# Fitting a minibinder to an exposed hydrophobic patch on TctD

An exposed hydrophobic patch poses a problem of fit: a binder must shield nonpolar side chains from water without crowding them, while supplying hydrogen-bond partners for the backbone it covers. The site studied here, on the transcriptional regulatory protein TctD, combined such a patch on a helix with a neighboring stretch of accessible backbone.

Target sequence: MKLLLIEDNDTLAHWLARMLRDDNFTVDAARDGDAADRLLQTETYDVVLLDLMLPKLGGKHVLRRLRERRNNVPVIILTASGSVDEKVDCLGAGADDYLVKPFEVRELIARVKALARRHSPEQSADLVCADLSYQTGTRQFTIAGAPLALPSREHAVLEILMRKQGKTVAKSALVDGVFGLDDEPSADAIEIYIHRLRKKLETSRAAIMTLRGLGYLLRERDA

Starting minibinder, 90 residues: PPRVERDYEAEVLFRDAAGRYIRADFIIKPDGRGRYPLPDGGTVELVALSDDTYLLLMFDARGRRTAAWVLPASPDPPDPRRPVTLRRRR

Here is the predicted structure of the unmutated complex.
């Protein structure tokens, strides 16, 4: 699941992105409205986190341009003002949710998950590949009902393979889904993550297959 | 972080793990950071993000982060009806 965090304060953006990545999100960050508007034209996101107080192109203008392009990506506004007038104005401009300071970061994460479920119902269904399960609401994997804990990169890879189970996923598609703009993308790192996932799936009836020259495929092992 | 030459104080009201209100006076260093130890061995860290916005981080005795809050500074006295409040003192 890929998020865009639009926040001009570097320390806050760093801490929020880190905490979101600890919850196994891929996060891109934009520090001003012009950068955000460009990313929203060229990239696909599952949820956008938007601070209204941005330099250059203001946050409301970014949102307006997004909706004029008929892009319905869920948007959560982050703000210091809880006035009824500001809430009405943000929702009227096309925001999907609104979070006022002070807020706990767990509340932000819960709202992100809720919006993602509501806007992609097919992505909200639990996923099953043999005894490997992925509960999309909690973003937890299990093998035969037992929890499978994964580092963030491996979690991102397995989620993509689960959503595309039975279909070949190109290595380049994994690179695009796993690495954000501030990362150094690495096809070699994808191979390492696949290798580690295979070891962790050794007890599962689900297996990751390599299709040379084509990519990777998650499916049930041949009996 | 704020540009200050000296330590300053921030009064923070928050709830501990048992739900009890804690009124803590933080000493904020010039780098914008303050730390408050808890009786249970945990800690609370405060990070100034700007003149009016703070990050509050709570850690248990094992060093695990148990809460993170983004909160404004308020000129008003801390309010126990809010989940967390912060007032910068001069």
């Amino acid at each position: 699941m890929k998020l865009l965090l639009i926040e001009d304060n570097d320390t806050l953006a760093h801490w929020l992105a880190r905490m979101l990545r600890d919850d196994n999100f891929t996060v891109d960050a934009a520090r001003d409205g012009d950068a955000a508007d460009r990313l929203l034209q060229t990239e696909t996101y599952d949820v956008v986190l938007l601070d209204l107080m941005l330099p250059k192109l203001g946050g409301k203008h970014v949102l307006r341009r997004l909706r004029e392009r008929r892009n319905n990506v869920p948007v959560i506004i982050l703000t210091a003002s809880g006035s009824v007038d500001e809430k009405v104005d943000c929702l009227g401009a096309g925001a999907d949710d609104y979070l006022v300071k002070p807020f706990e970061v767990r509340e932000l994460i819960a709202r992100v998950k809720a919006l993602a479920r509501r806007h992609s119902p097919e992505q909200s269904a639990d996923l099953v590949c043999a005894d490997l399960s992925y509960q999309t609401g909690t973003r937890q994997f299990t093998i035969a009902g037992a929890p499978l804990a994964l580092p963030s990169r491996e979690h991102a890879v397995l989620e993509i393979l689960m959503r595309k189970q039975g279909k070949t996923v190109a290595k380049s598609a994994l690179v695009d889904g796993v690495f954000g703009l501030d990362d150094e993308p690495s096809a070699d790192a994808i191979e390492i993550y696949i290798h580690r996932l295979r070891k962790k799936l050794e007890t599962s009836r689900a297996a990751i297959m390599t299709l040379r020259g084509l990519g990777y495929l998650l499916r049930e092992r041949d009996a | 972080p704020p540009r200050v030459e000296r330590d300053y104080e921030a009064e923070v009201l928050f709830r501990d793990a048992a739900g009890r209100y804690i009124r803590a006076d933080f000493i904020i260093k010039p780098d914008g950071r303050g730390r408050y130890p808890l009786p249970d061995g945990g800690t609370v860290e405060l990070v100034a993000l700007s003149d009016d916005t703070y990050l509050l981080l709570m850690f248990d005795a094992r060093g695990r982060r148990t809460a993170a809050w983004v909160l404004p500074a308020s000129p008003d006295p801390p309010d126990p009806r809010r989940p967390v409040t912060l007032r910068r003192r001069r």

All structures and outcomes described here were computed predictions, and binding was never measured.

In the starting design, the binder's sixth strand lay along the target, with binder A68 and V70 forming backbone hydrogen bonds to target V105 and F103, respectively. Binder L49, L55 and L57 covered the target helix bearing T11, L12 and W15. Every edit below was made in the binder, on the best design so far.

## 1. L49H+A68Y

Loop residue L49 had rested against target T11 and L12, with a backbone hydrogen bond to N9, while A68 had touched target M19 and V105. The pair was predicted to impair binding severely. No reliable binding pose emerged. A polar histidine or a bulky tyrosine could each have disrupted the fit.

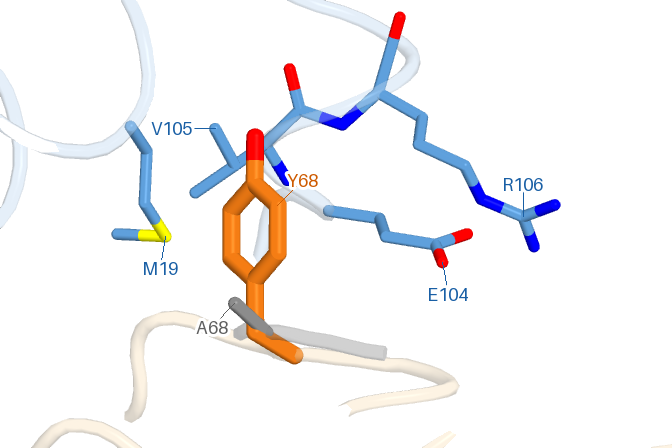
A68Y, overlaid on the earlier design's pose, with the old side chain gray, the new one orange, and target M19, E104, V105 and R106 blue. Throughout, dashed lines are the polar contacts of just the one model drawn; the text follows the consensus of the predictions, so the two can differ.

## 2. L57M+R82Q

L57, on the fifth strand, had touched target W15, whereas loop residue R82 had no consistent partner. The variant came out level in the prediction and was set aside. M57 still met W15, and Q82 grazed target P102, suggesting that one hydrophobic chain had simply stood in for another.

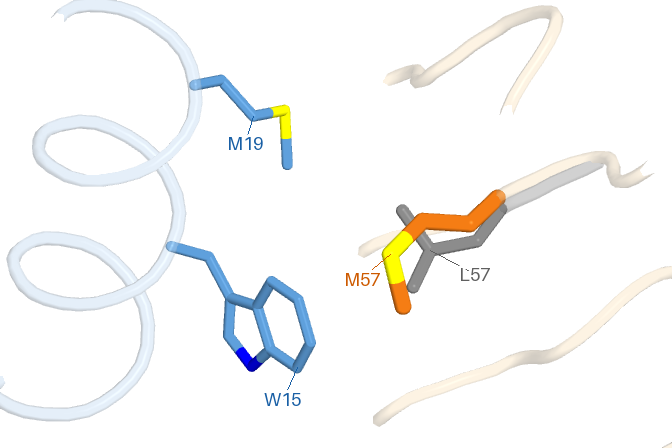
L57M beside target W15 and M19.

## 3. L49M+P72A

L49 had covered target T11 and L12, and P72 had lain against target K101 and P102. Predicted binding was essentially unchanged. M49 additionally reached target W15, but A72 kept only K101, and binder L71 also lost P102. A gain on one side may have offset a loss on the other.

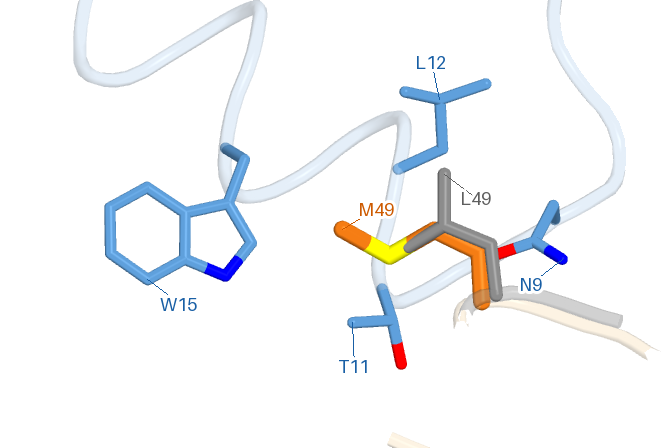
L49M with target N9, T11, L12 and W15.

## 4. L49K+R65K

Lysines replaced L49, the partner of target T11 and L12, and R65, which had touched target M19 and formed a salt bridge with D22. The result was computed to be strongly unfavorable, and the binder could not be placed with confidence. Like variant 1, this put a polar group at position 49, where removing it from water was plausibly costly, although neither variant isolated that edit.

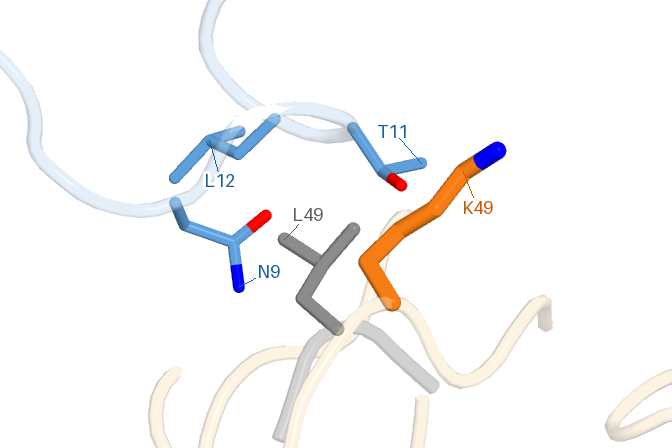
L49K near target N9, T11 and L12.

## 5. D31N+L57M

Loop residue D31 had made no lasting target contact, and L57 had leaned on target W15. The prediction showed no appreciable change. N31 remained unengaged and M57 retained W15, while binder L55 picked up target M19. Removing a charge outside the interface apparently mattered little.

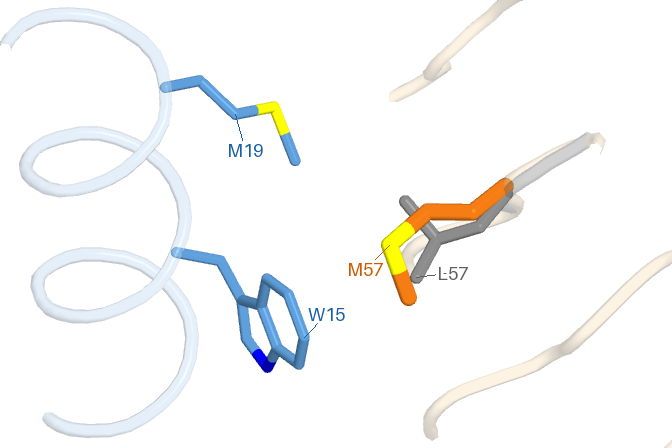
L57M and the nearby target residues W15 and M19.

## 6. L49M+R82Q

This variant altered L49, seated on target T11 and L12, and the unengaged R82. It finished neither ahead nor behind in the prediction. M49 kept its backbone bond to target N9 and again extended to W15, while Q82 brushed target P102. Reaching the tryptophan therefore seemed insufficient in this setting.

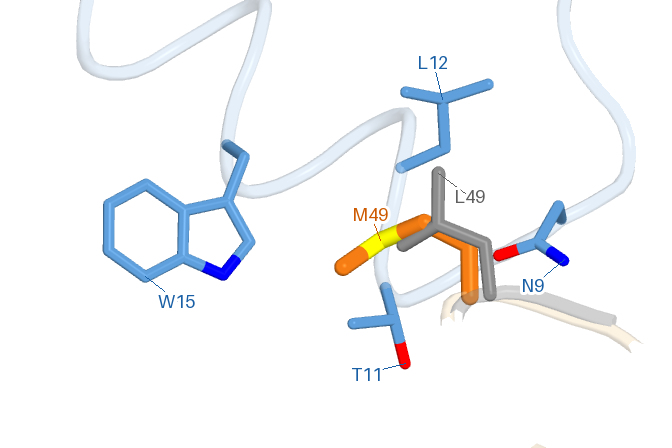
L49M among target N9, T11, L12 and W15.

## 7. A68I+L71A

On the sixth strand, A68 had contacted target M19 and V105, and L71 had contacted target P102. The combination was computed to be neutral. I68 preserved the alanine's contacts and backbone bond, A71 scarcely reached P102, and binder R65 lost M19. Position 68 thus appeared to tolerate a larger aliphatic group, perhaps because branched side chains suit strands.

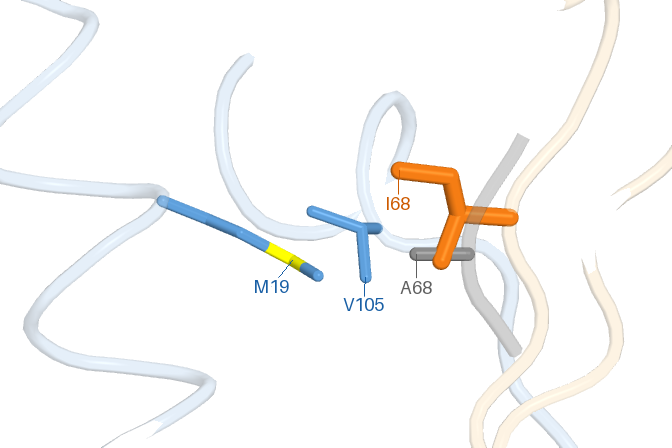
A68I against target M19 and V105.

## 8. L57M

L57, a neighbor of target W15, was now edited alone. Predicted binding stayed about the same, leaving the starting sequence as the best design so far. M57 held W15, and binder L55 gained target M19. Together with variants 2 and 5, this indicated that leucine and methionine were interchangeable here.

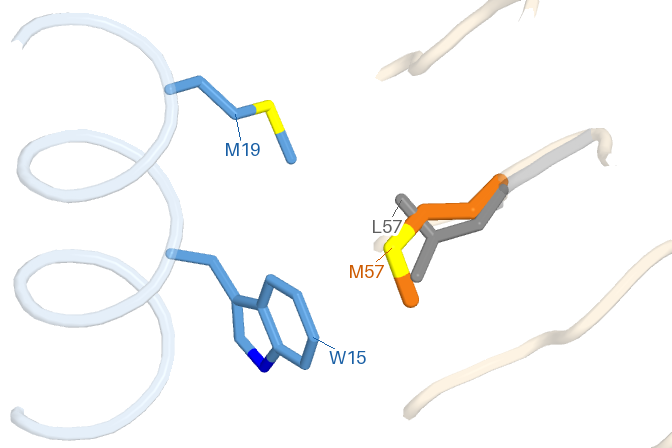
The single edit L57M, with target W15 and M19.

## 9. L49M+L55V

L49 had lain on target T11 and L12, and L55, on the fifth strand, against target W15. The pair was predicted to improve binding and was carried forward.

M49, V55 and binder A68 all now touched W15. Several contacts disappeared: the backbone bond from position 49 to target N9, the salt bridge from binder R65 to target D22, and the packing of binder A68 and V70 against target M19 and L12, respectively. The shorter valine may have let the sheet settle around the tryptophan's broad indole ring. Since L49M had brought no gain in earlier pairings, L55V probably mattered, though possibly only alongside methionine.

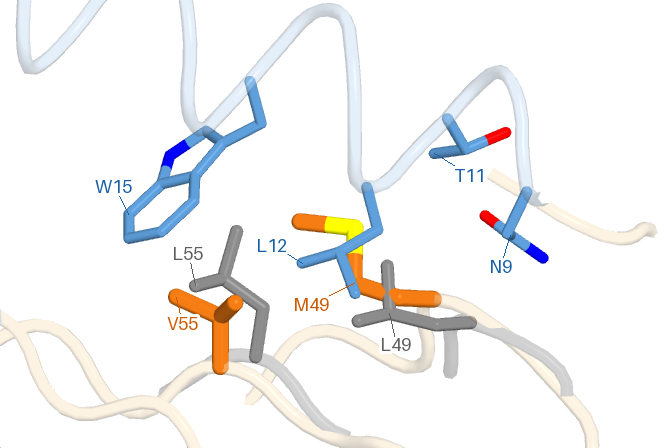
L49M+L55V with target N9, T11, L12 and W15.

## 10. V55L+T66R

V55 had touched target W15, and T66 had only skimmed target E104. This variant came out far behind in the prediction. L55 still met W15, and R66 lightly contacted target E104 and R106. The salt bridge and the packing lost in variant 9 returned, but binder A68 left W15 and binder R82 lost its packing against target P102. Leucine seemed to restore the earlier seating, although the new arginine may have shared responsibility.

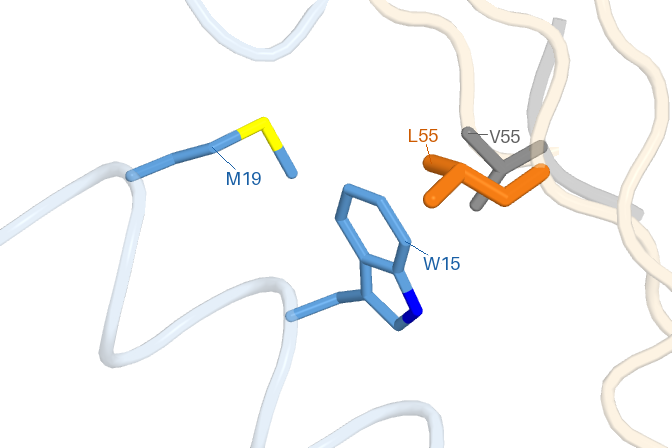
V55L beside target W15 and M19.

## 11. P72A

P72, on the sixth strand, had contacted target K101 and P102. Its replacement was computed to be favorable, and the edit joined the best design so far. A72 touched only K101, so the contacts did not explain the gain; removing the proline ring may have relaxed the strand. The same edit had given no net benefit in variant 3, where position 55 was leucine, suggesting a dependence on context.

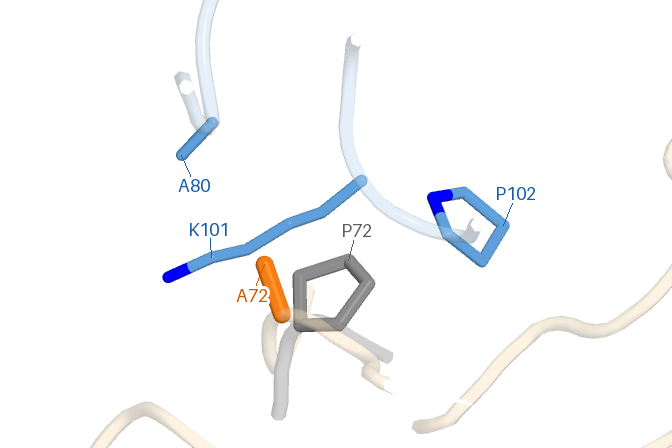
P72A with target A80, K101 and P102.

## 12. M49F+V55L

M49 had spanned target T11, L12 and W15, with its backbone bond to N9 present again, and V55 had adjoined W15. Enlarging both was predicted to impair binding greatly. F49 kept those contacts and added packing against N9, and L55 retained W15, but binder A68 shifted from W15 to target M19. That shift echoed variant 10 and implicated bulk at position 55, without excluding a cost from the rigid phenyl ring.

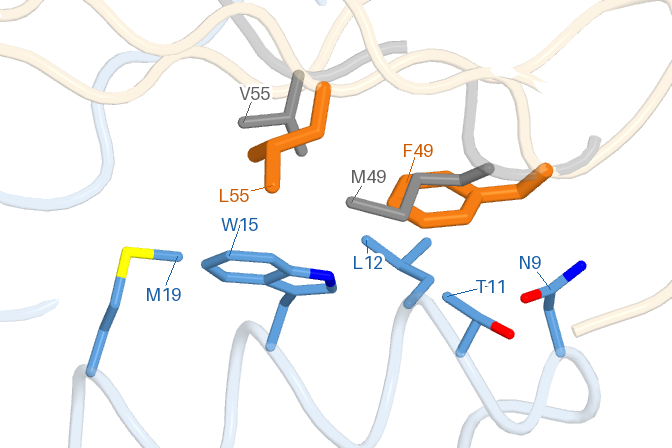
M49F+V55L amid target N9, T11, L12, W15 and M19.

## 13. A17S

A17 sat in a binder loop without a regular target partner. The edit made no discernible difference to the prediction and was not retained. S17 likewise stayed clear of the target, so its hydroxyl presumably had nothing to contribute.

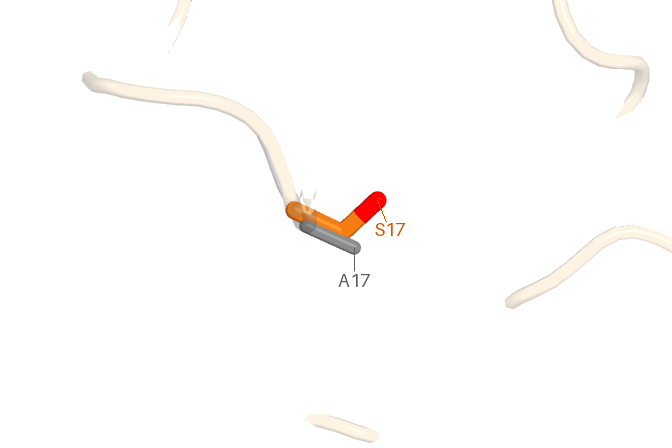
A17S, with no target residue close enough to be drawn.

## 14. V47M+R82Q

V47, on the fourth strand, had lacked a stable contact, while R82 had grazed target K101 and P102. The variant came out ahead in the prediction, and both edits were kept. M47 reached target W15, Q82 brushed P102, and binder P83 settled against P102. The longer methionine plausibly buried more of the indole. R82Q had appeared in two neutral variants, which pointed toward V47M, but neither edit was tested alone.

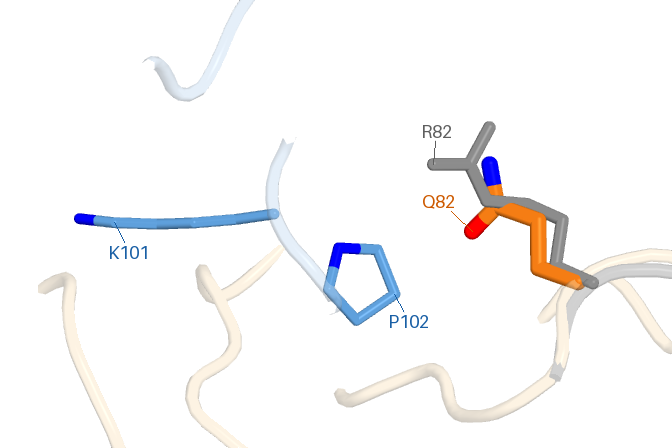
R82Q near target K101 and P102.

## 15. P1K+V55F

The terminal P1 had made slight contact with target T11, and V55 had rested on target W15. These edits were computed to be highly unfavorable. K1 found no stable partner, and binder P2 lost T11. F55 touched target W15, M19 and V105, yet binder A68 again exchanged W15 for M19. Despite its wider reach, the ring probably acted as a wedge, consistent with both returns to leucine, though each enlargement had accompanied another edit.

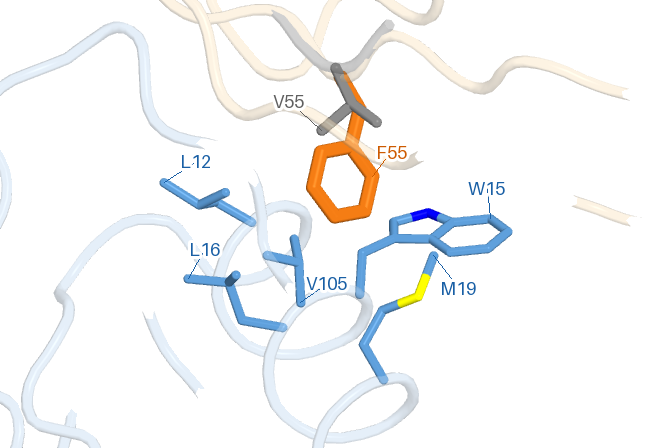
V55F with target L12, W15, L16, M19 and V105.

## 16. T66S+A67F

T66 and A67, on the sixth strand, had both made only glancing contact with target E104. The variant fell behind in the prediction and was discarded. S66 skimmed target E104 and R106, and F67 hardly engaged E104. Elsewhere, binder V84 gained target P102 and binder P2 lost target T11. The phenyl ring may have found little to bury beside a charged residue, or serine may have supported the strand less well.

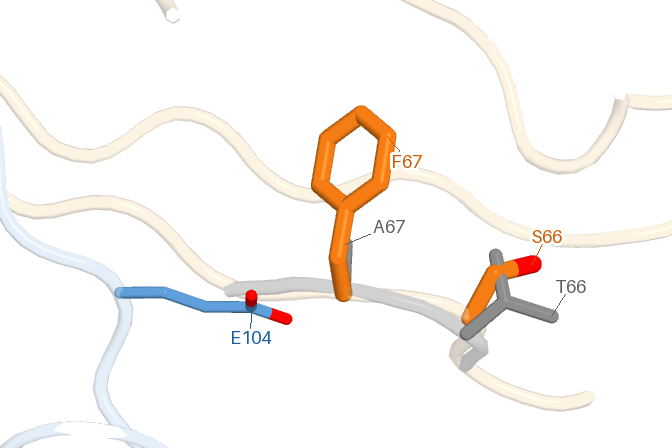
T66S+A67F beside target E104.

## What the target asked of a binder

The best design overall was variant 14, which carried V47M+L49M+L55V+P72A+R82Q. It was predicted to bind far better than the starting design, with a confidently modelled interface.

Final sequence: PPRVERDYEAEVLFRDAAGRYIRADFIIKPDGRGRYPLPDGGTVELMAMSDDTYVLLMFDARGRRTAAWVLAASPDPPDPRQPVTLRRRR

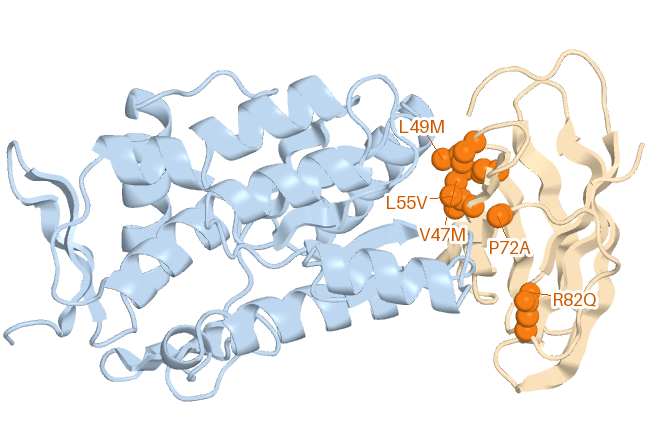
The final complex, with the target pale blue, the binder pale orange and the side chains that differ from the start as orange spheres.

The predictions favored a close aliphatic enclosure of target W15. On the binder, this meant flexible methionines at 47 and 49, a compact valine at 55, leucine or methionine at 57, and alanine at 68, where isoleucine had also been tolerated in the starting background. The favored designs preserved the backbone pairing of binder A68 and V70 with target V105 and F103, and kept binder W69, which was never varied, across target P102 to E104. Alanine was preferred to proline at 72 once M49 and V55 were present. Binder P2, R65 and P83 completed the rim against target T11, M19 and P102, respectively.

The predictions disfavored variants with histidine or lysine at 49, renewed bulk at 55, or serine and phenylalanine at 66 and 67, although all of this evidence came from paired edits. The salt bridge to target D22 appeared dispensable, and additional contacts did not reliably help. Predicted binding was best when the side chains were sized to fit together around the tryptophan.